# Antibody replacements against a Pseudoclavibacter DUF3263 domain-containing protein

Target, the DUF3263 domain-containing protein from Pseudoclavibacter: MINARARALLEFEAANPGRDLPKLDKIRRLGLTPEGYESRLEQLVADVDVMAEYPELVYRYWNQRRENGSRR

Starting antibody Fv, numbered sequentially along each chain: VH: EVQLVQSGAEVKKPGESLKISCKGSGYIFTEALTGWVRQMPGKGLEWMGIINAEFNNIRYSPSFQGQVTISADKSITTAYLQWSSLKASDTAMYYCARYENTPGQNKADLWGQGTLVTVSS VL: DIVMTQTPLSSPVTLGQPASISCRSSQSLTFSNGVRQLSWLQQRPGQPPRLLIYEGSKRFSGVPDRFSGSGAGTDFTLKISRVEAEDVGVYYCMQNLVLPNTFGGGTKVEIK

This is the structural model for those sequences.
Amino acid sequence: MINARARALLEFEAANPGRDLPKLDKIRRLGLTPEGYESRLEQLVADVDVMAEYPELVYRYWNQRRENGSRR
Amino acid sequence: EVQLVQSGAEVKKPGESLKISCKGSGYIFTEALTGWVRQMPGKGLEWMGIINAEFNNIRYSPSFQGQVTISADKSITTAYLQWSSLKASDTAMYYCARYENTPGQNKADLWGQGTLVTVSS
Amino acid sequence: DIVMTQTPLSSPVTLGQPASISCRSSQSLTFSNGVRQLSWLQQRPGQPPRLLIYEGSKRFSGVPDRFSGSGAGTDFTLKISRVEAEDVGVYYCMQNLVLPNTFGGGTKVEIK
Repeated sequence: MINARARALLEFEAANPGRDLPKLDKIRRLGLTPEGYESRLEQLVADVDVMAEYPELVYRYWNQRRENGSRR
Repeated sequence: EVQLVQSGAEVKKPGESLKISCKGSGYIFTEALTGWVRQMPGKGLEWMGIINAEFNNIRYSPSFQGQVTISADKSITTAYLQWSSLKASDTAMYYCARYENTPGQNKADLWGQGTLVTVSS
Repeated sequence: DIVMTQTPLSSPVTLGQPASISCRSSQSLTFSNGVRQLSWLQQRPGQPPRLLIYEGSKRFSGVPDRFSGSGAGTDFTLKISRVEAEDVGVYYCMQNLVLPNTFGGGTKVEIK
């Protein structure tokens, strides 16, 4: 089950798919470092409930990692 | 060698419990998902559920919710499928399958050899 | 749940001739970026399923090039250009878009 805090972060990522400076600024306003945000997102995209509800977000996340020549 | 090895065939009576296993090797078990698929004699494939063993995070098909228990022990890279009380209708072949934890590869790319469960009424 | 409908149920084929298997889904399997979340599996008699095609048209490692996948949206096709004896078995389409994943009912390919 996806809790409200996790859902808010997933909705944010869905609305802000890039890595531009305005996004980094918004992440800081959420009270997170860019590293902390990435760590939480990485954990979420491995969650089967997140895969069920956010399939295209999960696909996009992992595809970006594959394009960089790295698998996590 | 990358493989999924399942426990051996089972012959059981209705009402008995059963736990079958699927051991993954040759890959990082917690970086992939493990699914279970049923095939009744002479029938097609039915998706039962999937587990992320890193977080013990499980999703069942509605048809199997409450009918079976999926679990894993990541320390021995093994997933399990379990019944508390078998029925004759549970007679089937049960497969485990690996899903790579990369949705761009969102596919069941490695399959176990199957475990035949026979429940005689 | 996404319903997957396969046709035909049985496809008897003369050795060396083509076979074509159809799969239709109850909703589109295509992401906004065009990637199709559909796989084809082969199950030979007495064996586990094996992956043939993923993302609609990509051949998995070790799969002969006589197998090809095509289609988009709700309609997908698996083709075997020249059926060989080792191709006897049941073929399943599988949607990988949402959980639970769901399968087509299967198509039995056999030599007549």

Every complex here is modelled, and every binding outcome is predicted rather than measured.

## 1. VH and VL as given, with VL S32->A

What happens when VL S32->A removes a hydroxyl from CDR-L1?

Prediction: Computed binding goes down. Serine hydrogen-bonds to target E56 through both side chain and backbone, whereas the alanine mutant cannot be placed reliably. The hydroxyl probably helps hold this loop against the acid. The starting design remains the running best.

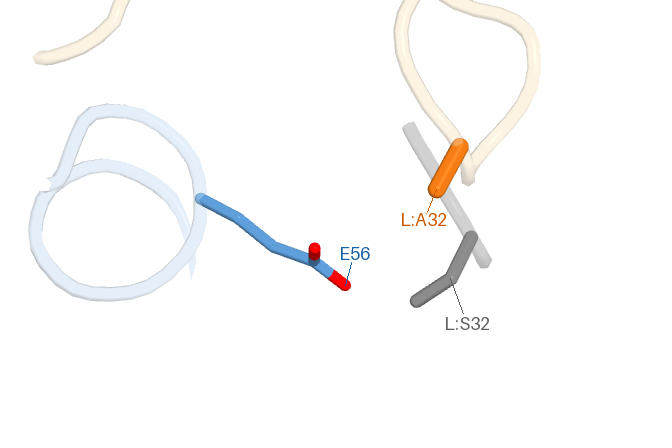
VL S32->A near target E56, with the old side chain gray, the new one orange and target residues blue. Here and below, any dashes link polar atoms that lie close in one sampled model; a bond that most other predictions lack is treated as absent in the text.

## 2. VH N101->L, VL F31->R and VL V98->K

How do VH N101->L, VL F31->R and VL V98->K fare together?

Prediction: The modelled interface improves, and this mutant becomes the running best. In CDR-H3, N101 only grazes target W62, while leucine lies against target P55, V58 and Y59. VL residue 31 keeps target P55 but trades packing on E56 and Y59 for E53. In CDR-L3, K98 also reaches target E53, where valine has no steady contact.

The pose shifts too: VH F55 gains target W62, VH E31 pairs with target R66, and VH R59 loses its packing. Leucine covering a hydrophobic patch is a plausible benefit, but no replacement can be credited alone.

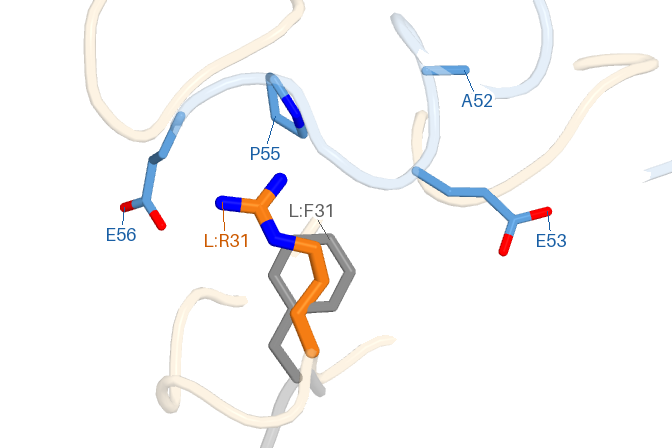
VL F31->R near target A52, E53, P55 and E56, with the old binder laid onto the new pose.

## 3. VH F55->L

Can leucine stand in for an aromatic ring in CDR-H2, through VH F55->L?

Prediction: The modelled interaction gets much weaker. Phenylalanine rests on target A46 and W62, and without it no dependable pose emerges. Leucine is also hydrophobic, so the ring's size and flat face probably matter.

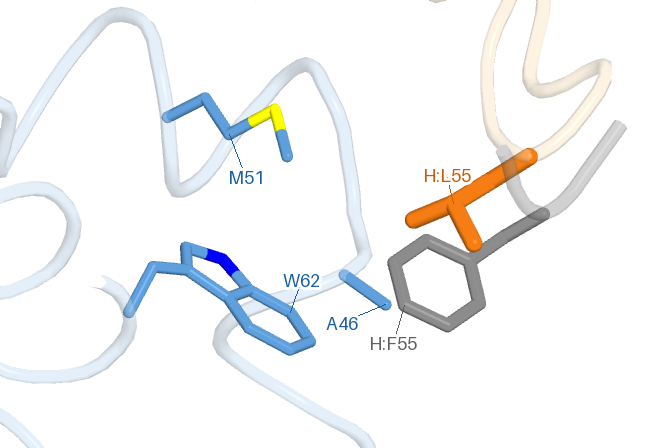
VH F55->L beside target A46, M51 and W62.

## 4. VH N57->V, VH L101->W and VL R31->L

What follows from combining VH N57->V, VH L101->W and VL R31->L?

Prediction: A large predicted loss, with the pose left uncertain. Valine cannot reproduce the asparagine's hydrogen bond to the target V48 backbone, tryptophan may crowd the patch around target V58, and leucine removes a positive charge beside target E53. Their shares cannot be separated.

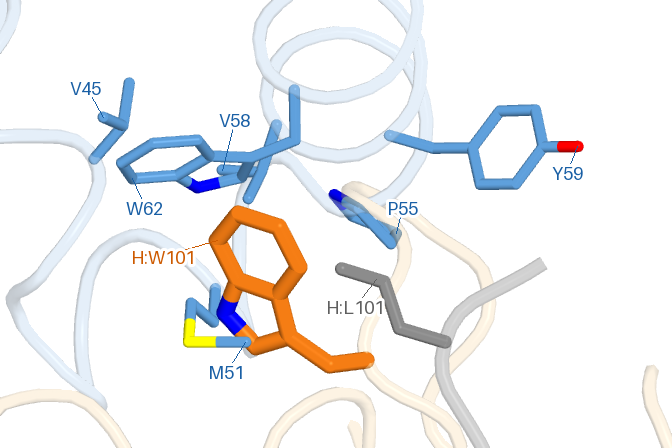
VH L101->W, laid onto the earlier pose, near target P55, V58, Y59 and W62.

## 5. VL R31->K

Does VL R31->K, which preserves the charge, make a difference?

Prediction: The modelled interface deteriorates. Arginine lies along target E53 and P55, while the lysine mutant has no convincing placement. Charge alone seems insufficient, perhaps because arginine's broad, flat tip fits better.

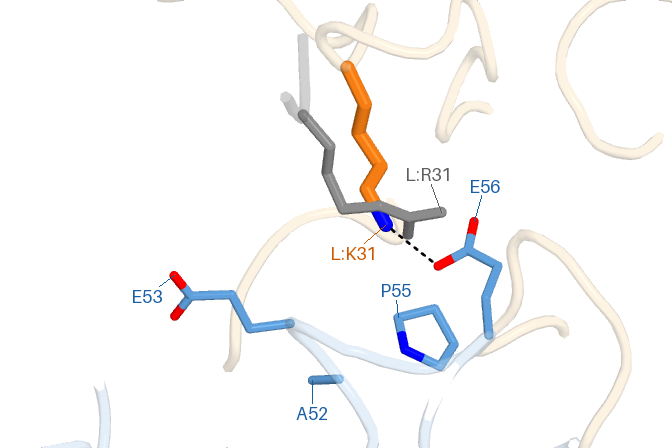
VL R31->K beside target A52, E53, P55 and E56.

## 6. VH N52->F, VH N57->Y and VH N106->Y

What if VH N52->F, VH N57->Y and VH N106->Y turn three asparagines into aromatics?

Prediction: Computed binding falls sharply. These asparagines hydrogen-bond to the target backbone at A46, V48 and M51, respectively, and the mutant yields no trustworthy complex. Lost bonds, added bulk or both could be responsible.

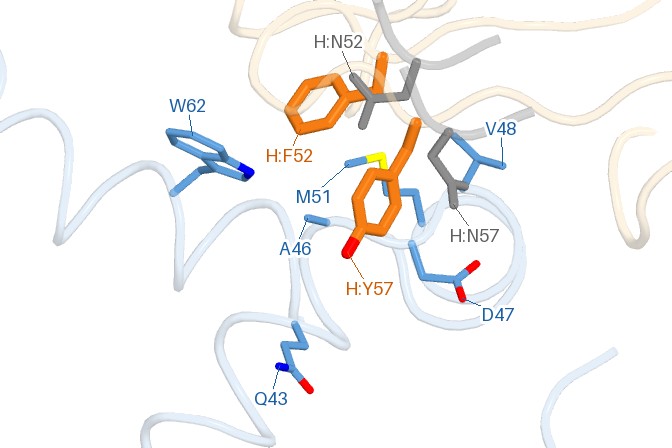
VH N57->Y and VH N52->F near target A46, D47, V48 and M51.

## 7. VH I50->T

How does CDR-H2 respond to a smaller, more polar side chain, VH I50->T?

Prediction: The modelled interaction gets weaker. Isoleucine meets target V48, and with threonine the pose becomes doubtful. That valine likely needs a larger, nonpolar partner here.

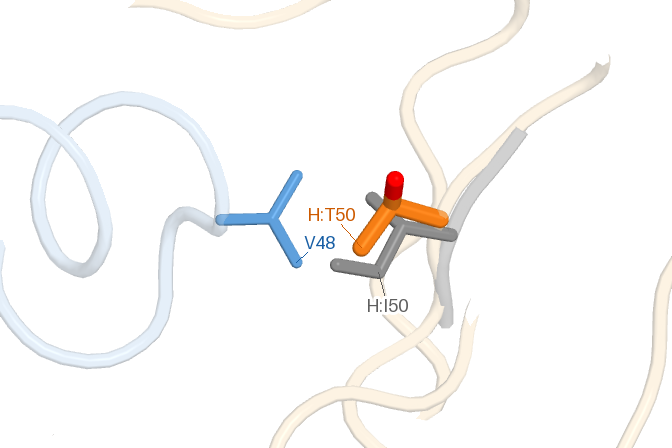
VH I50->T beside target V48.

## 8. VH N57->K, VL N33->S and VL K98->V

Where do VH N57->K, VL N33->S and VL K98->V lead?

Prediction: To a predicted loss. In the running best, VH N57 bonds to the target V48 backbone, VL N33 bonds to target E56, and VL K98 touches target E53. The mutant's geometry is too uncertain to show which change matters.

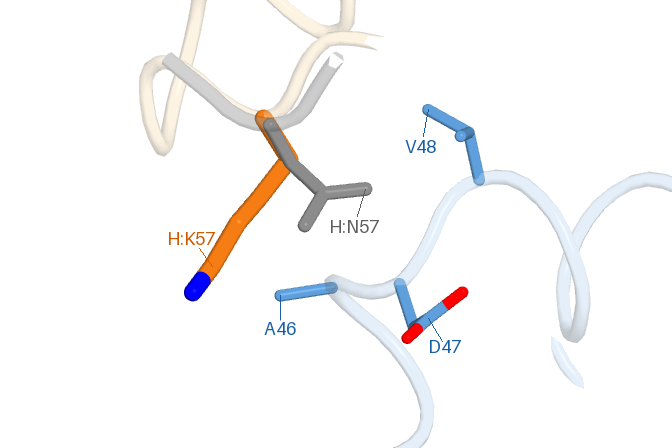
VH N57->K near target A46, D47 and V48.

## 9. VL L99->N

What comes of putting an amide in CDR-L3 with VL L99->N?

Prediction: Computed binding goes up, and the replacement is carried forward. Leucine sits against target V48, D49 and A52, whereas asparagine hydrogen-bonds to the V48 backbone and to D49. Nearby, VH R59 gains packing against target D49, while VH N57 loses its packing against target V48. Satisfying these polar groups may be worth more than covering them.

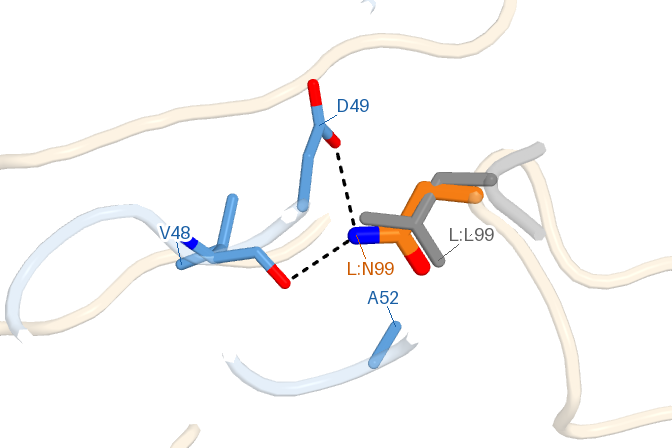
VL L99->N beside target V48, D49 and A52.

## 10. VL K98->V

What does VL K98->V do on its own?

Prediction: Computed binding holds about level, so lysine stays. Both side chains lean on target E53, suggesting that the positive charge contributes little.

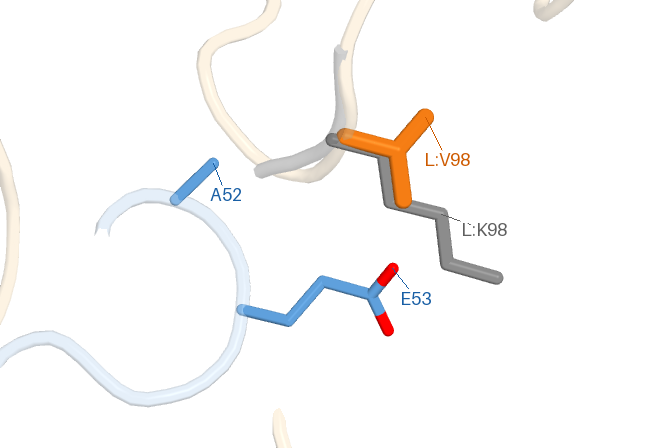
VL K98->V beside target A52 and E53.

## 11. VH N106->L

And if VH N106->L exchanges an amide for a hydrocarbon in CDR-H3?

Prediction: The modelled interaction gets stronger, giving a new running best. A hydrogen bond to the target M51 backbone gives way to packing against M51 and A52. VH L101 also reaches target M51, and VL R31 bonds to the target A52 backbone, although VL R31 and N33 lose polar links to target E56. Fuller burial of the methionine plausibly outweighs those losses.

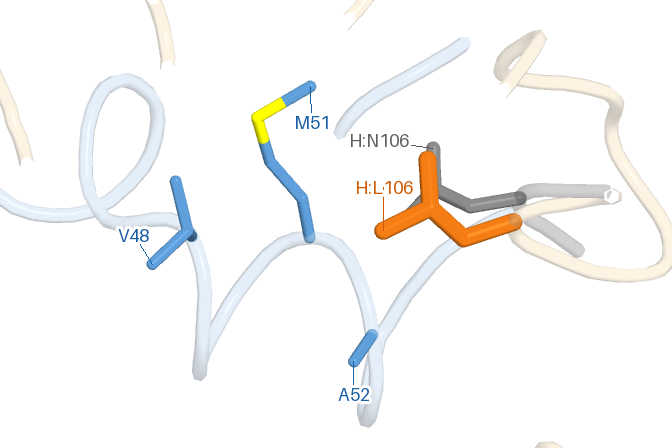
VH N106->L beside target V48, M51 and A52.

## 12. VH N57->K

How does VH N57->K fare alone?

Prediction: The modelled interface is about as good, and the running best stands. Asparagine touches target D47 and bonds to the V48 backbone, while lysine merely brushes target A46 and V48. That bond appears dispensable in this design.

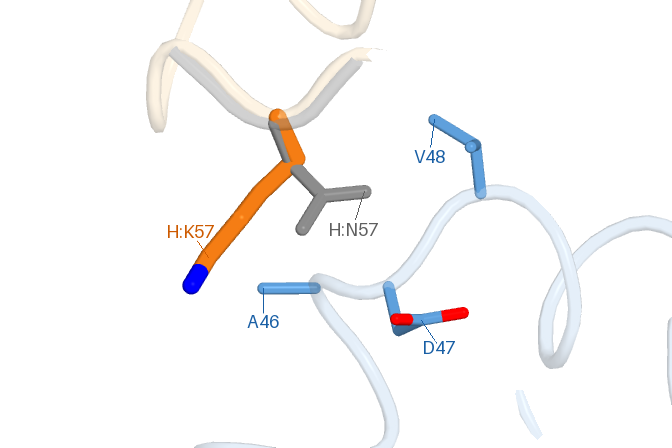
VH N57->K beside target A46, D47 and V48.

## 13. VH G104->H

What is the effect of adding a side chain to CDR-H3 with VH G104->H?

Prediction: Computed binding hardly moves, and glycine is kept. Glycine skims target P55, and histidine only skims P55 and E56, so this position probably lies at the interface's edge.

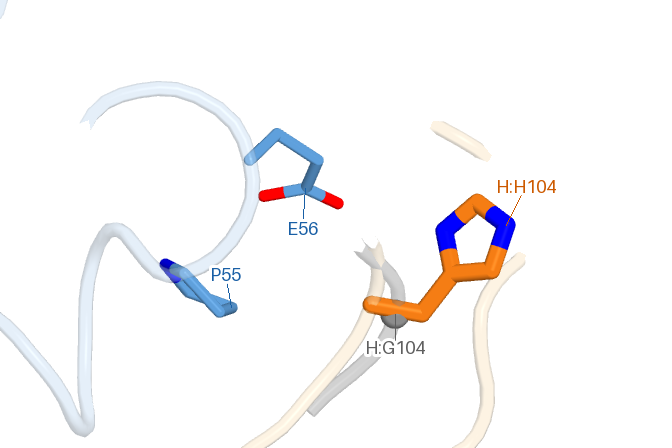
VH G104->H near target P55 and E56.

## 14. VH N57->K, VL K98->V and VL N99->L

What results from joining VH N57->K, VL K98->V and VL N99->L?

Prediction: No clear predicted gain or loss, so none is retained. VH K57 makes only glancing contact, VL V98 still meets target E53, and VL L99 trades hydrogen bonds for packing against target V48, D49 and A52. The contacts do not explain why undoing the replacement from mutant 9 costs so little here.

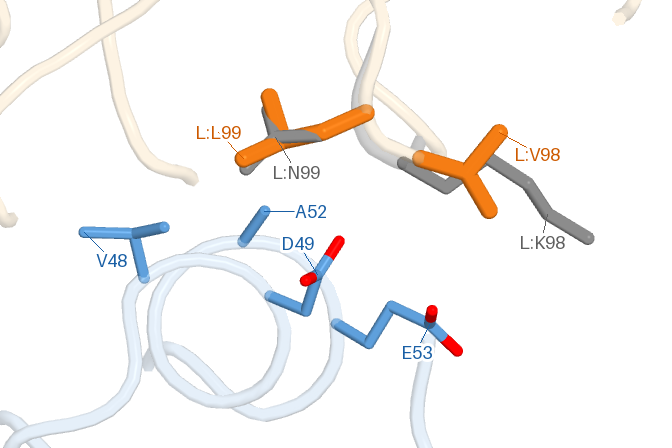
VL N99->L and VL K98->V near target V48, D49, A52 and E53.

## 15. VH N57->S

Does a shorter polar side chain, VH N57->S, change matters?

Prediction: The modelled interaction is essentially unchanged, and asparagine remains. Serine keeps the bond to the target V48 backbone but loses contact with target D47, which seems to count for little.

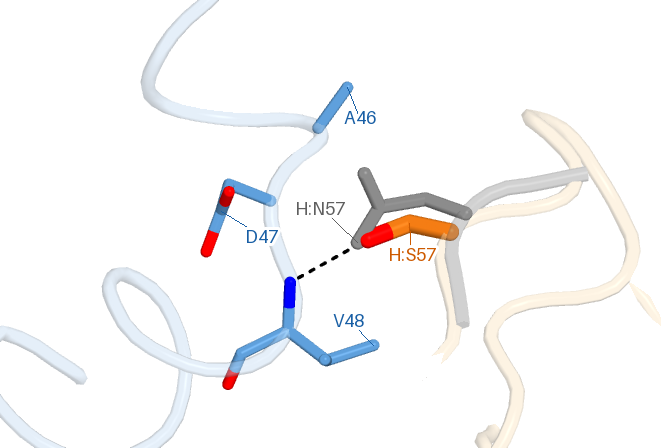
VH N57->S beside target A46, D47 and V48.

## What this target wants

The overall best is mutant 11, with a confidently modelled interface and a large predicted gain over the start. It carries VH N101->L and N106->L, plus VL F31->R, V98->K and L99->N.

Final sequence: VH: EVQLVQSGAEVKKPGESLKISCKGSGYIFTEALTGWVRQMPGKGLEWMGIINAEFNNIRYSPSFQGQVTISADKSITTAYLQWSSLKASDTAMYYCARYELTPGQLKADLWGQGTLVTVSS VL: DIVMTQTPLSSPVTLGQPASISCRSSQSLTRSNGVRQLSWLQQRPGQPPRLLIYEGSKRFSGVPDRFSGSGAGTDFTLKISRVEAEDVGVYYCMQNLKNPNTFGGGTKVEIK

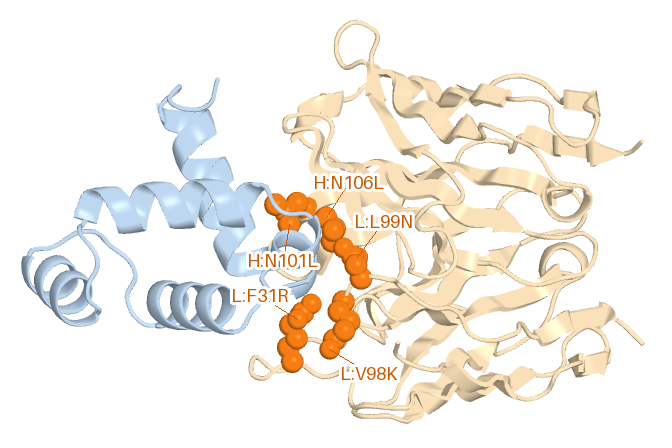
The final complex, with the target pale blue, the binder pale orange and side chains that differ from the start as orange spheres.

The predictions favor hydrophobic cover for the target's helical surface: VH I50 on target V48, aromatic VH F55 on target A46 and W62, and VH L106 on target M51 and A52. VH L101 extends that cover to target P55, V58 and Y59, though it is never tested alone.

Around this core they favor arginine at VL 31 beside target E53, a hydroxyl at VL 32, at least in the starting pose, and asparagine at VL 99 beside target D49, whose advantage may depend on its neighbors. VH 57, VH 104 and VL 98 tolerate the single replacements tried.

They disfavor removing the ring at VH 55, making VH 50 smaller and polar, substituting lysine at VL 31, and introducing several bulky or hydrophobic side chains at polar contacts at once.